Student: What is the target?

Tutor: It is AcpP, the bacterial acyl carrier protein, which holds growing chains during fatty acid synthesis. The site lies mainly on its C-terminal helix and the neighbouring short helix and loops.

Student: Here is the target sequence: MSDTAERVKKIVIEHLGVDADKVTEQASFIDDLGADSLDTVELVMAFEEEFGVEIPDDAAETILTVGDAVKYIDKASA

The starting antibody Fv is: VH: EVQLVESGGNLVQPGGSLRLSCEVSGFTLSDHDMSWVRQAPGQGLEWLSIIDSWGFTYYAESVKDRFTISRPDSKNTLYLQMNSLRAEDTGTYFCARTRYSGGSGMDVWGQGTTVTVSS VL: DIQMTQSPSSLSASVGDRVTITCQASQDIYKWLNWYQQKPGKAPKLLIYGATNLETGVSSKFSGSGSGTHFTLTISSLQPEDIATYYCQQDLSNVMSFGGGTKVEIK

Co-folded model of the target and the binder:
């Protein structure tokens, strides 16, 4: 698991209160991890803070799974 | 040293199938996102599909359910399986590498392979 | 799907001219816009990624600008080797799209 993936997983566990073994790259924030719309806003803000990146609204709409978050963050951090 | 070489383009009848290959050298295929892009004669570029470094696949709506991108672990080869071919699928097909996994921009391209769908 | 509109579709300019090509996205794509050059009979070549970053080995005569929905590619001094079709391409996500291209010719 990449450094970005480990840090994203930690944030997701902390903010959603889910078991670590449920936080896979394929996991959907809403469908698999039980996030609501407020949770997704808070997650995006936490990602921006942790990684020092900007995630505009239209980009945030493309981030549906943990893997989507990791990919965007890697692109934005380059 | 980094190289992509497409092959498998041919003349086929409508409704037929082809499998295109893209052999890579000079880099580890699974470390990059890989795309197929086509260009009809005299026309612009059309993105078709990508497979990311984790193996997730994405498709343009125009080819969804007819085309399948794959990257078998034991090979340095990207594939595009094309089924139910139509006349509008005629063109030159390129494989392209994204700069690095999760990166932006397709930095290496093959020369392309030509597919003609005609009765 | 995100539609990318390039203008002009073609242009003709003199050697030494400054050339500007524009690309407009149907929605906000932030800076996730790439530019490619395709010479006749050849594969495309990446020029600019992330709206403004020059790809390694690409001449500094090319520059990119813009964010959001409006982007430009500038060729500071057009030369015969720059005869090509130029494409923008968005990668806001893994579902990508190209603009229709701008064919650049020399008068």
């Amino acid at each position: 698991m990449s450094d970005t993936a480990e840090r994203v997983k930690k944030i997701v566990i902390e903010h959603l209160g889910v078991d670590a073994d449920k936080v896979t790259e394929q996991a959907s924030f809403i469908d698999d991890l039980g996030a609501d719309s407020l949770d997704t806003v808070e997650l995006v803000m936490a990602f921006e803070e942790e990684f020092g990146v900007e995630i505009p609204d239209d980009a945030a709409e493309t981030i549906l799974t943990v893997g989507d978050a990791v990919k965007y963050i890697d692109k934005a951090s380059a | 040293e980094v190289q992509l070489v497409e092959s498998g383009g041919n003349l086929v009848q409508p409704g037929g199938s082809l499998r295109l290959s893209c052999e890579v050298s000079g880099f580890t295929l699974s470390d990059h996102d890989m795309s197929w892009v086509r260009q009809a004669p005299g026309q612009g570029l059309e993105w078709l599909s990508i497979i990311d470094s984790w193996g997730f696949t994405y498709y343009a709506e125009s080819v969804k359910d007819r085309f399948t991108i794959s990257r078998p672990d034991s090979k340095n080869t990207l594939y595009l399986q094309m089924n139910s071919l139509r006349a509008e699928d005629t063109g030159t097909y390129f494989c392209a590498r994204t700069r690095y996994s999760g990166g932006s921009g397709m930095d290496v391209w093959g020369q392309g392979t030509t597919v003609t769908v005609s009765s | 799907d995100i539609q990318m509109t390039q203008s002009p579709s073609s242009l003709s300019a003199s050697v030494g001219d400054r050339v500007t090509i524009t690309c407009q996205a149907s929605q906000d794509i932030y800076k996730w816009l790439n530019w490619y050059q395709q010479k006749p009979g050849k594969a495309p070549k990446l020029l600019i990624y992330g709206a403004t970053n020059l790809e390694t080995g690409v001449s500094s005569k090319f520059s990119g600008s813009g964010s959001g929905t409006h982007f430009t590619l500038t060729i500071s001094s057009l030369q015969p080797e720059d005869i090509a079709t130029y494409y923008c391409q968005q990668d806001l996500s893994n579902v990508m799209s190209f603009g229709g291209g701008t064919k650049v010719e020399i008068k």

How do they meet?

Tutor: Numbering is sequential along each chain, with no antibody scheme. Heavy Asp33 forms a salt bridge with target Lys71, and heavy Trp54 lies against that lysine. Light Trp32 hydrogen-bonds to target Tyr72 and touches Lys75 and Ala76. All structures and binding effects here come from computation rather than measurement.

Student: What happens with heavy G102S and light S93L together?

Tutor: Computed binding goes down sharply. Heavy Gly102 in CDR-H3 grazes target Asp74 and Lys75, while light Ser93 in CDR-L3 rests on Thr62. The variant has no reliable pose. Both edits add bulk, which may crowd the interface, but neither can be singled out.

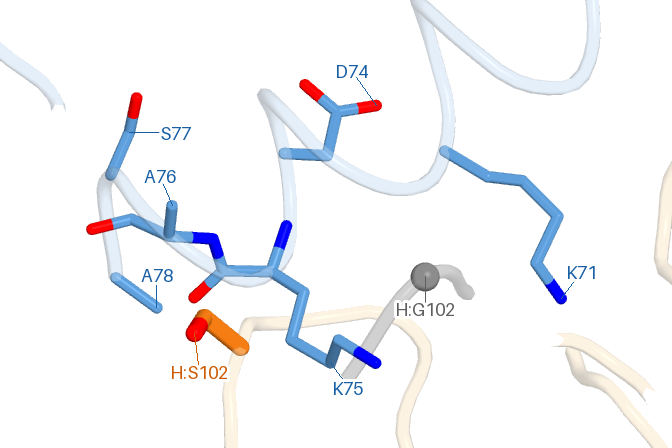
Heavy G102S, overlaid on the earlier pose near target Asp74 and Lys75, with the old side chain gray, the new one orange and target residues blue. These views use one predicted model apiece and draw its polar contacts as dashes; only those that persist from model to model count as bonds in the text.

Student: And light L92I?

Tutor: It is predicted to bind much more weakly. Leu92 in CDR-L3 sits against target Asp58, Ala59 and Thr62, and with isoleucine the complex becomes uncertain. The two residues are equal in size, so branching nearer the backbone may be what fits poorly.

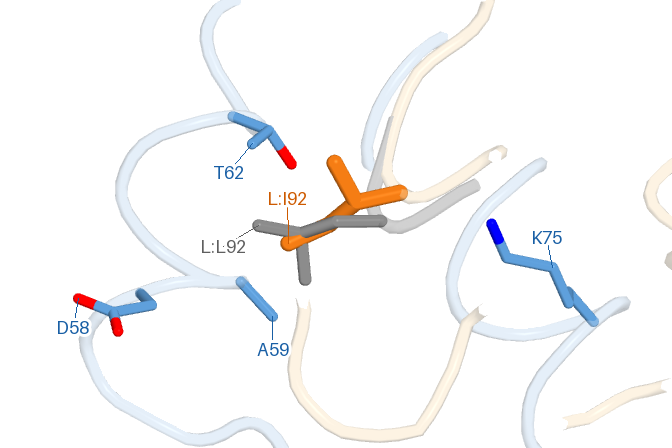
Light L92I with target Asp58, Ala59, Thr62 and Lys75.

Student: How does heavy D52V fare?

Tutor: It underperforms badly in silico. Asp52 in CDR-H2 touches target Lys71, and the valine variant cannot be placed with confidence. Losing a negative charge beside a lysine could matter in this background, though that is only an inference.

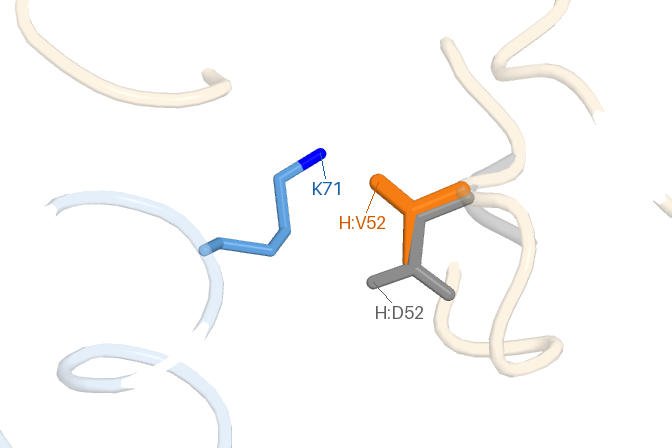
Heavy D52V, overlaid on the earlier pose beside target Lys71.

Student: What about heavy T98I?

Tutor: This edit is expected to enhance affinity, and the variant replaces the starting design as the incumbent, our best so far. Neither threonine nor isoleucine at this CDR-H3 position keeps steady contact with the target. However, heavy Tyr100 now leans on target Lys71, so the more hydrophobic residue may help position the loop.

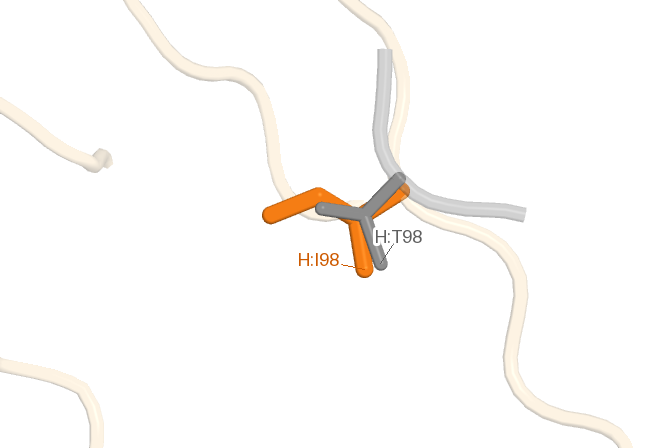
Heavy T98I, with no target residue close enough to draw.

Student: What does light Y30I do to that incumbent?

Tutor: It is expected to reduce affinity greatly. Tyr30 in CDR-L1 hydrogen-bonds to target Glu54 and lies against both Glu54 and Pro56. Isoleucine lacks the hydroxyl and the ring, and no dependable pose emerges. This incumbent may rely on those contacts.

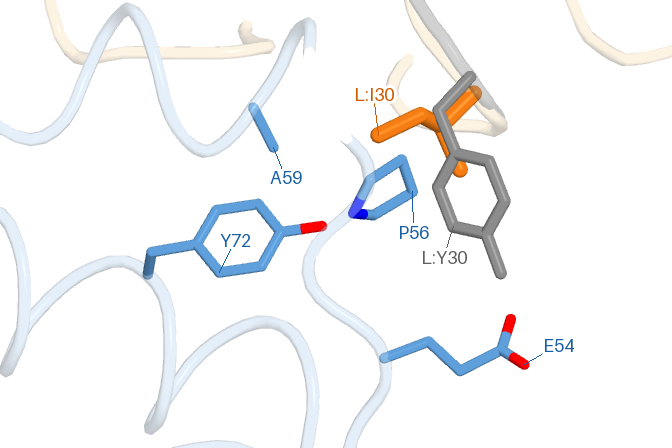
Light Y30I with target Glu54, Pro56, Ala59 and Tyr72.

Student: And heavy W54F with heavy F56D?

Tutor: Computed binding goes down steeply. In CDR-H2, Trp54 covers target Glu25, Val70 and Lys71, and Phe56 meets Gln26. The variant's placement is unclear. It loses aromatic surface and adds a negative charge near an acidic target, and either could be responsible.

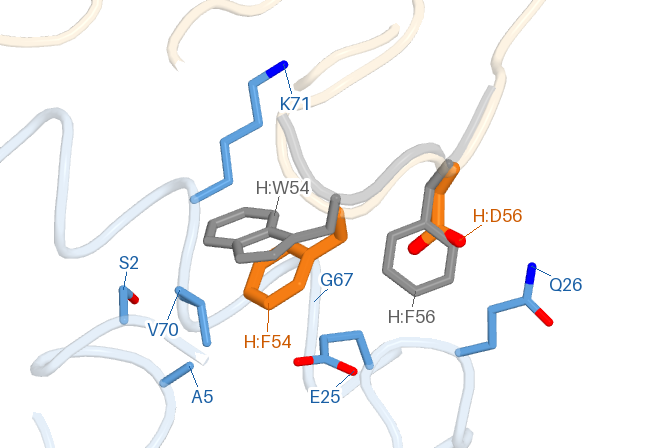
Heavy W54F and F56D, overlaid on the earlier pose near target Glu25, Gln26, Val70 and Lys71.

Student: What comes of heavy R99F?

Tutor: The variant is predicted to bind far more tightly and becomes the incumbent, keeping heavy Ile98. Neither arginine nor phenylalanine here in CDR-H3 touches the target consistently, so the contacts don't explain the gain. An effect on loop shape is one possibility.

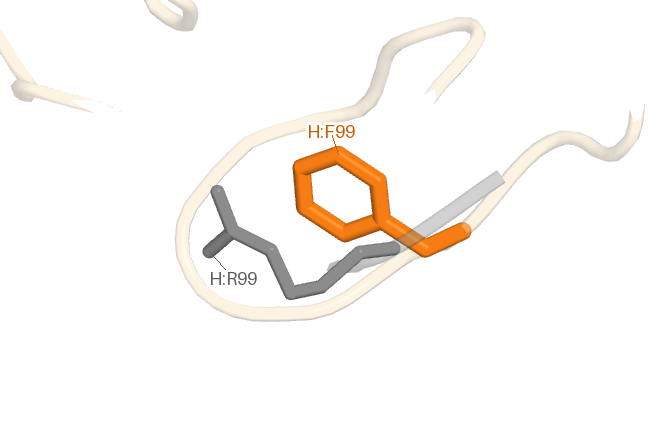
Heavy R99F, with no target residue within drawing range.

Student: How about light Y30W with light D91P?

Tutor: The pair underperforms in silico by a wide margin. In the incumbent, Tyr30 engages target Glu54 and Pro56, and the backbone of Asp91 in CDR-L3 hydrogen-bonds to Lys75. The variant yields no trustworthy pose. Tryptophan might be too bulky, or proline might distort the backbone.

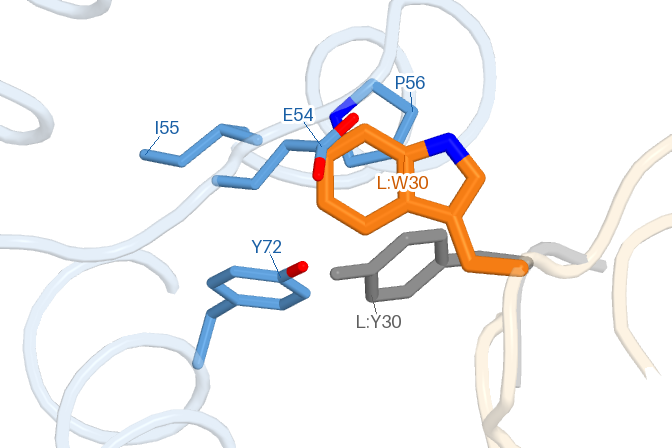
Light Y30W, overlaid on the earlier pose near target Glu54, Pro56 and Tyr72.

Student: And light Y30I on the present incumbent?

Tutor: Computed binding is about unchanged, so the incumbent stays. Ile30 gives up target Glu54 but touches Pro56 and Ala59, while light Leu92 loses Asp58 and Ala59. Only heavy R99F separates this from the earlier Y30I variant, which suggests that Phe99 makes the complex less dependent on the tyrosine.

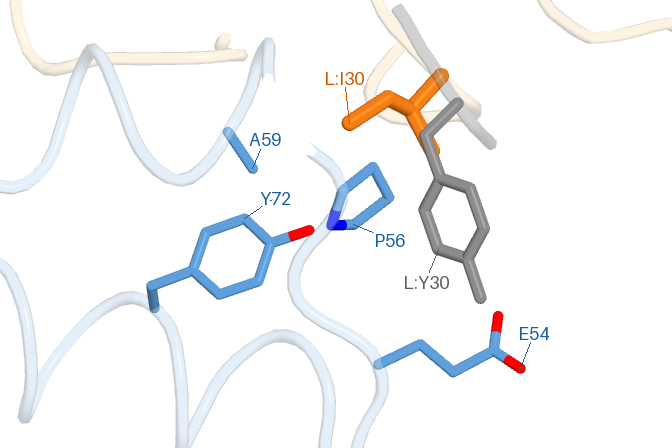
Light Y30I beside target Glu54, Pro56, Ala59 and Tyr72.

Student: What about heavy D52V with heavy F56Y?

Tutor: This variant strongly outperforms the incumbent in silico, and both edits carry forward. Asp52 has a salt bridge to target Lys71 in the outgoing incumbent, whereas Val52 only brushes it. Tyr56 keeps the Gln26 contact, adds a hydrogen bond to that residue's backbone and reaches Thr65. Target Asp68 also gains a contact with heavy Trp54 and a hydrogen bond with light Asn94.

These additions may outweigh the lost salt bridge. Still, Tyr56 is never seen alone, and the background has changed since the earlier D52V variant, so neither edit can take the credit.

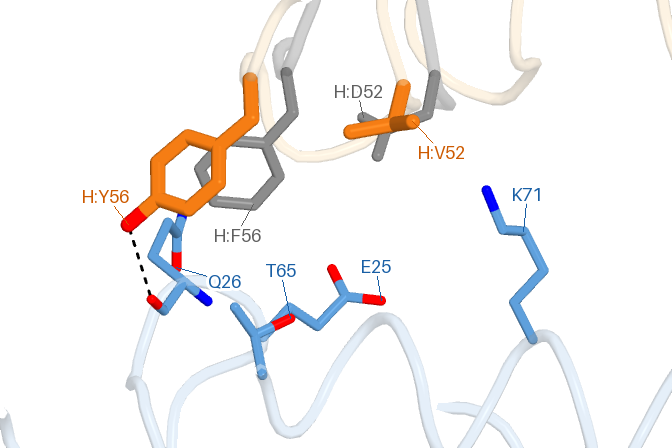
Heavy F56Y and D52V with target Glu25, Gln26, Thr65 and Lys71.

Student: How do heavy Y100N and light D91F fare?

Tutor: Together they are expected to reduce affinity substantially. Heavy Tyr100 lies against target Lys71 and Lys75, while Asn100 makes no lasting contact. Light Phe91 keeps the backbone hydrogen bond to Lys75 and adds packing there. Light Leu92 gains a backbone hydrogen bond to Lys75 but leaves Asp58 and Thr62, and light Asp28 is no longer near the like-charged Asp58. The lost packing may outweigh these gains, though the edits can't be separated.

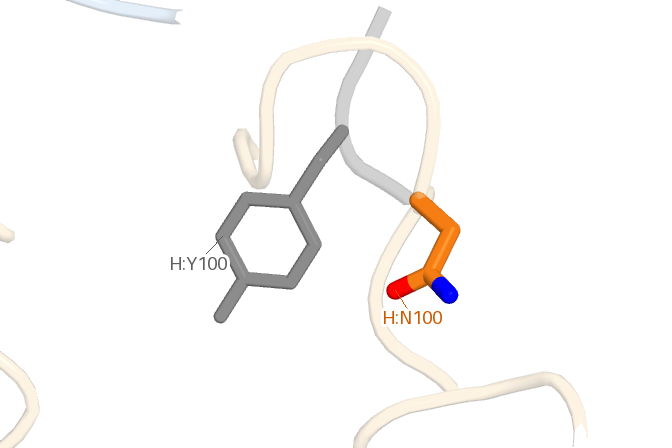
Heavy Y100N, with the old binder overlaid on the new pose and no target residue close enough to draw.

Student: And light Y30P?

Tutor: Computed binding goes down a long way. Pro30 still touches target Pro56 but loses the tyrosine's hold on Glu54. Isoleucine loses that too, at little cost in an earlier incumbent, so proline's rigid backbone or shorter reach may contribute.

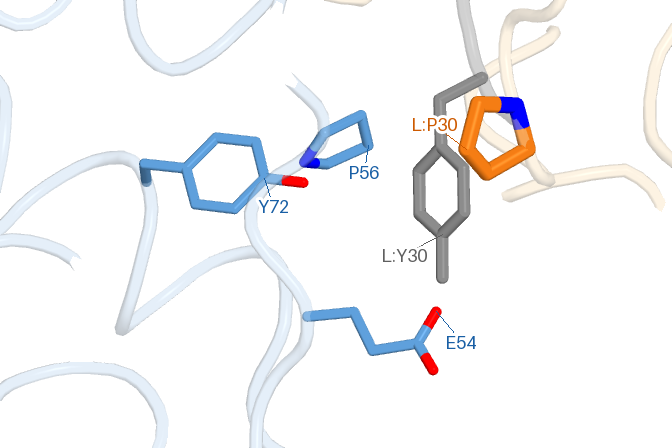
Light Y30P with target Glu54, Pro56 and Tyr72.

Student: What does heavy S104T do?

Tutor: It is predicted to bind far more weakly. Ser104 in CDR-H3 nestles against target Lys75, which threonine hardly reaches. The incumbent's backbone hydrogen bonds from heavy Gly102 to target Asp74 and Ser77, and from heavy Gly103 to Lys75, also disappear. The extra methyl probably shifts the loop away from the end of the helix.

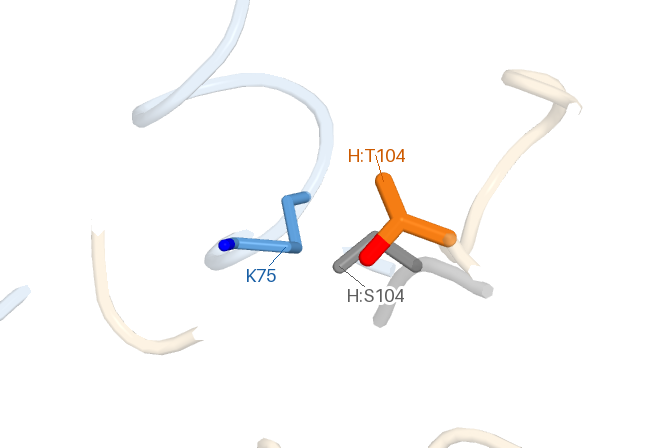
Heavy S104T beside target Lys75.

Student: What about light D91N?

Tutor: It underperforms heavily in silico. Asp91 hydrogen-bonds to target Lys75 through its backbone, which asparagine could also do, yet the variant has no convincing pose. That contact doesn't explain the result. The negative charge may attract the lysine or support the loop.

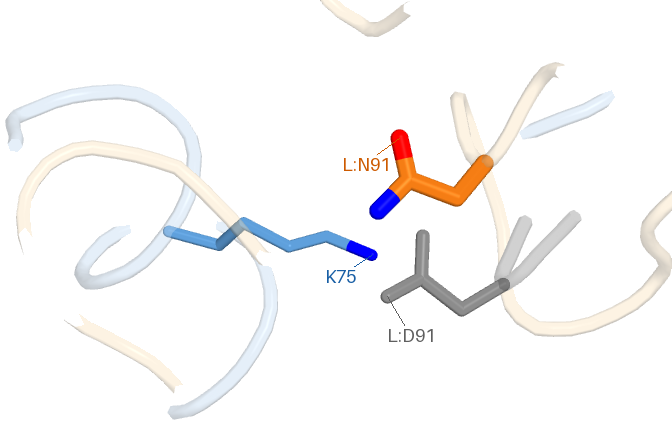
Light D91N beside target Lys75.

Student: And heavy Y56N with heavy S104Q?

Tutor: Computed binding goes down markedly. Asn56 loses the tyrosine's hydrogen bond and packing with target Gln26, and only skims Thr65. Gln104 still touches Lys75, but heavy Tyr100 loses that lysine, and heavy Gly102 loses its bonds to Asp74 and Ser77. This echoes S104T, although either edit could be costly.

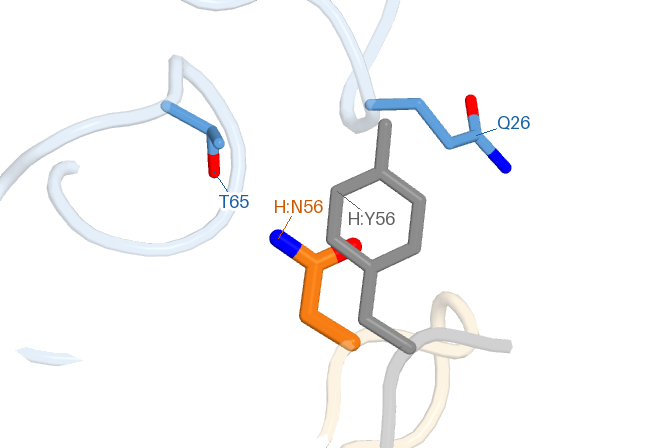
Heavy Y56N with target Gln26 and Thr65.

Student: Which design is best overall?

Tutor: The incumbent carrying heavy D52V, F56Y, T98I and R99F, with the light chain unchanged. It is predicted to bind far more tightly than the start, with a confidently modelled interface. Its sequence is: VH: EVQLVESGGNLVQPGGSLRLSCEVSGFTLSDHDMSWVRQAPGQGLEWLSIIVSWGYTYYAESVKDRFTISRPDSKNTLYLQMNSLRAEDTGTYFCARIFYSGGSGMDVWGQGTTVTVSS VL: DIQMTQSPSSLSASVGDRVTITCQASQDIYKWLNWYQQKPGKAPKLLIYGATNLETGVSSKFSGSGSGTHFTLTISSLQPEDIATYYCQQDLSNVMSFGGGTKVEIK

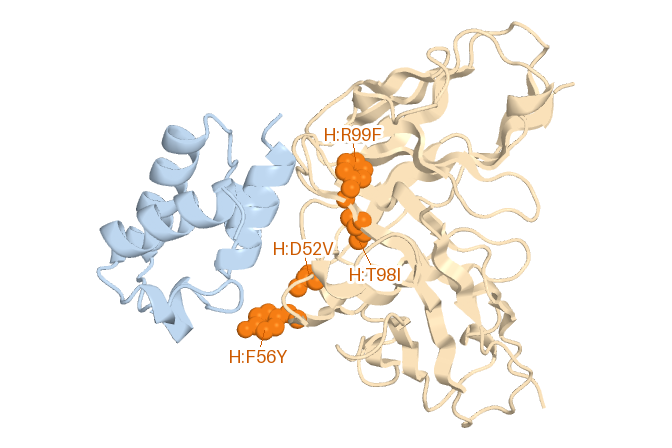
The final complex, with the target pale blue, the binder pale orange and side chains that differ from the start as orange spheres.

Student: So what does this target want from a binder?

Tutor: The predictions favor surrounding its Lys71 and Lys75 with aromatic rings and polar partners. Heavy Asp33 supplies the salt bridge to Lys71, while heavy Trp54, heavy Tyr100 and light Trp32 lie along the lysines. Light Asp91 meets Lys75, and light Asn94 bonds to target Asp68 and Lys71. Small residues at heavy 102 to 104 appear to let the loop's backbone pair with the end of the helix.

At the edges, they favor heavy Tyr56 against target Gln26, alongside heavy Val52, as well as light Leu92 against target Thr62 and light Tyr30 against target Glu54 and Pro56. Hydrophobic heavy Ile98 and Phe99 are favored without steady contact.

They disfavor enlarging heavy Ser104, and placing proline at light 30, asparagine at light 91 or isoleucine at light 92. Variants that shrink the heavy-chain aromatics also do poorly, though always with a second edit present. Heavy D52V and light Y30I show that an edit's predicted effect can depend on the rest of the design.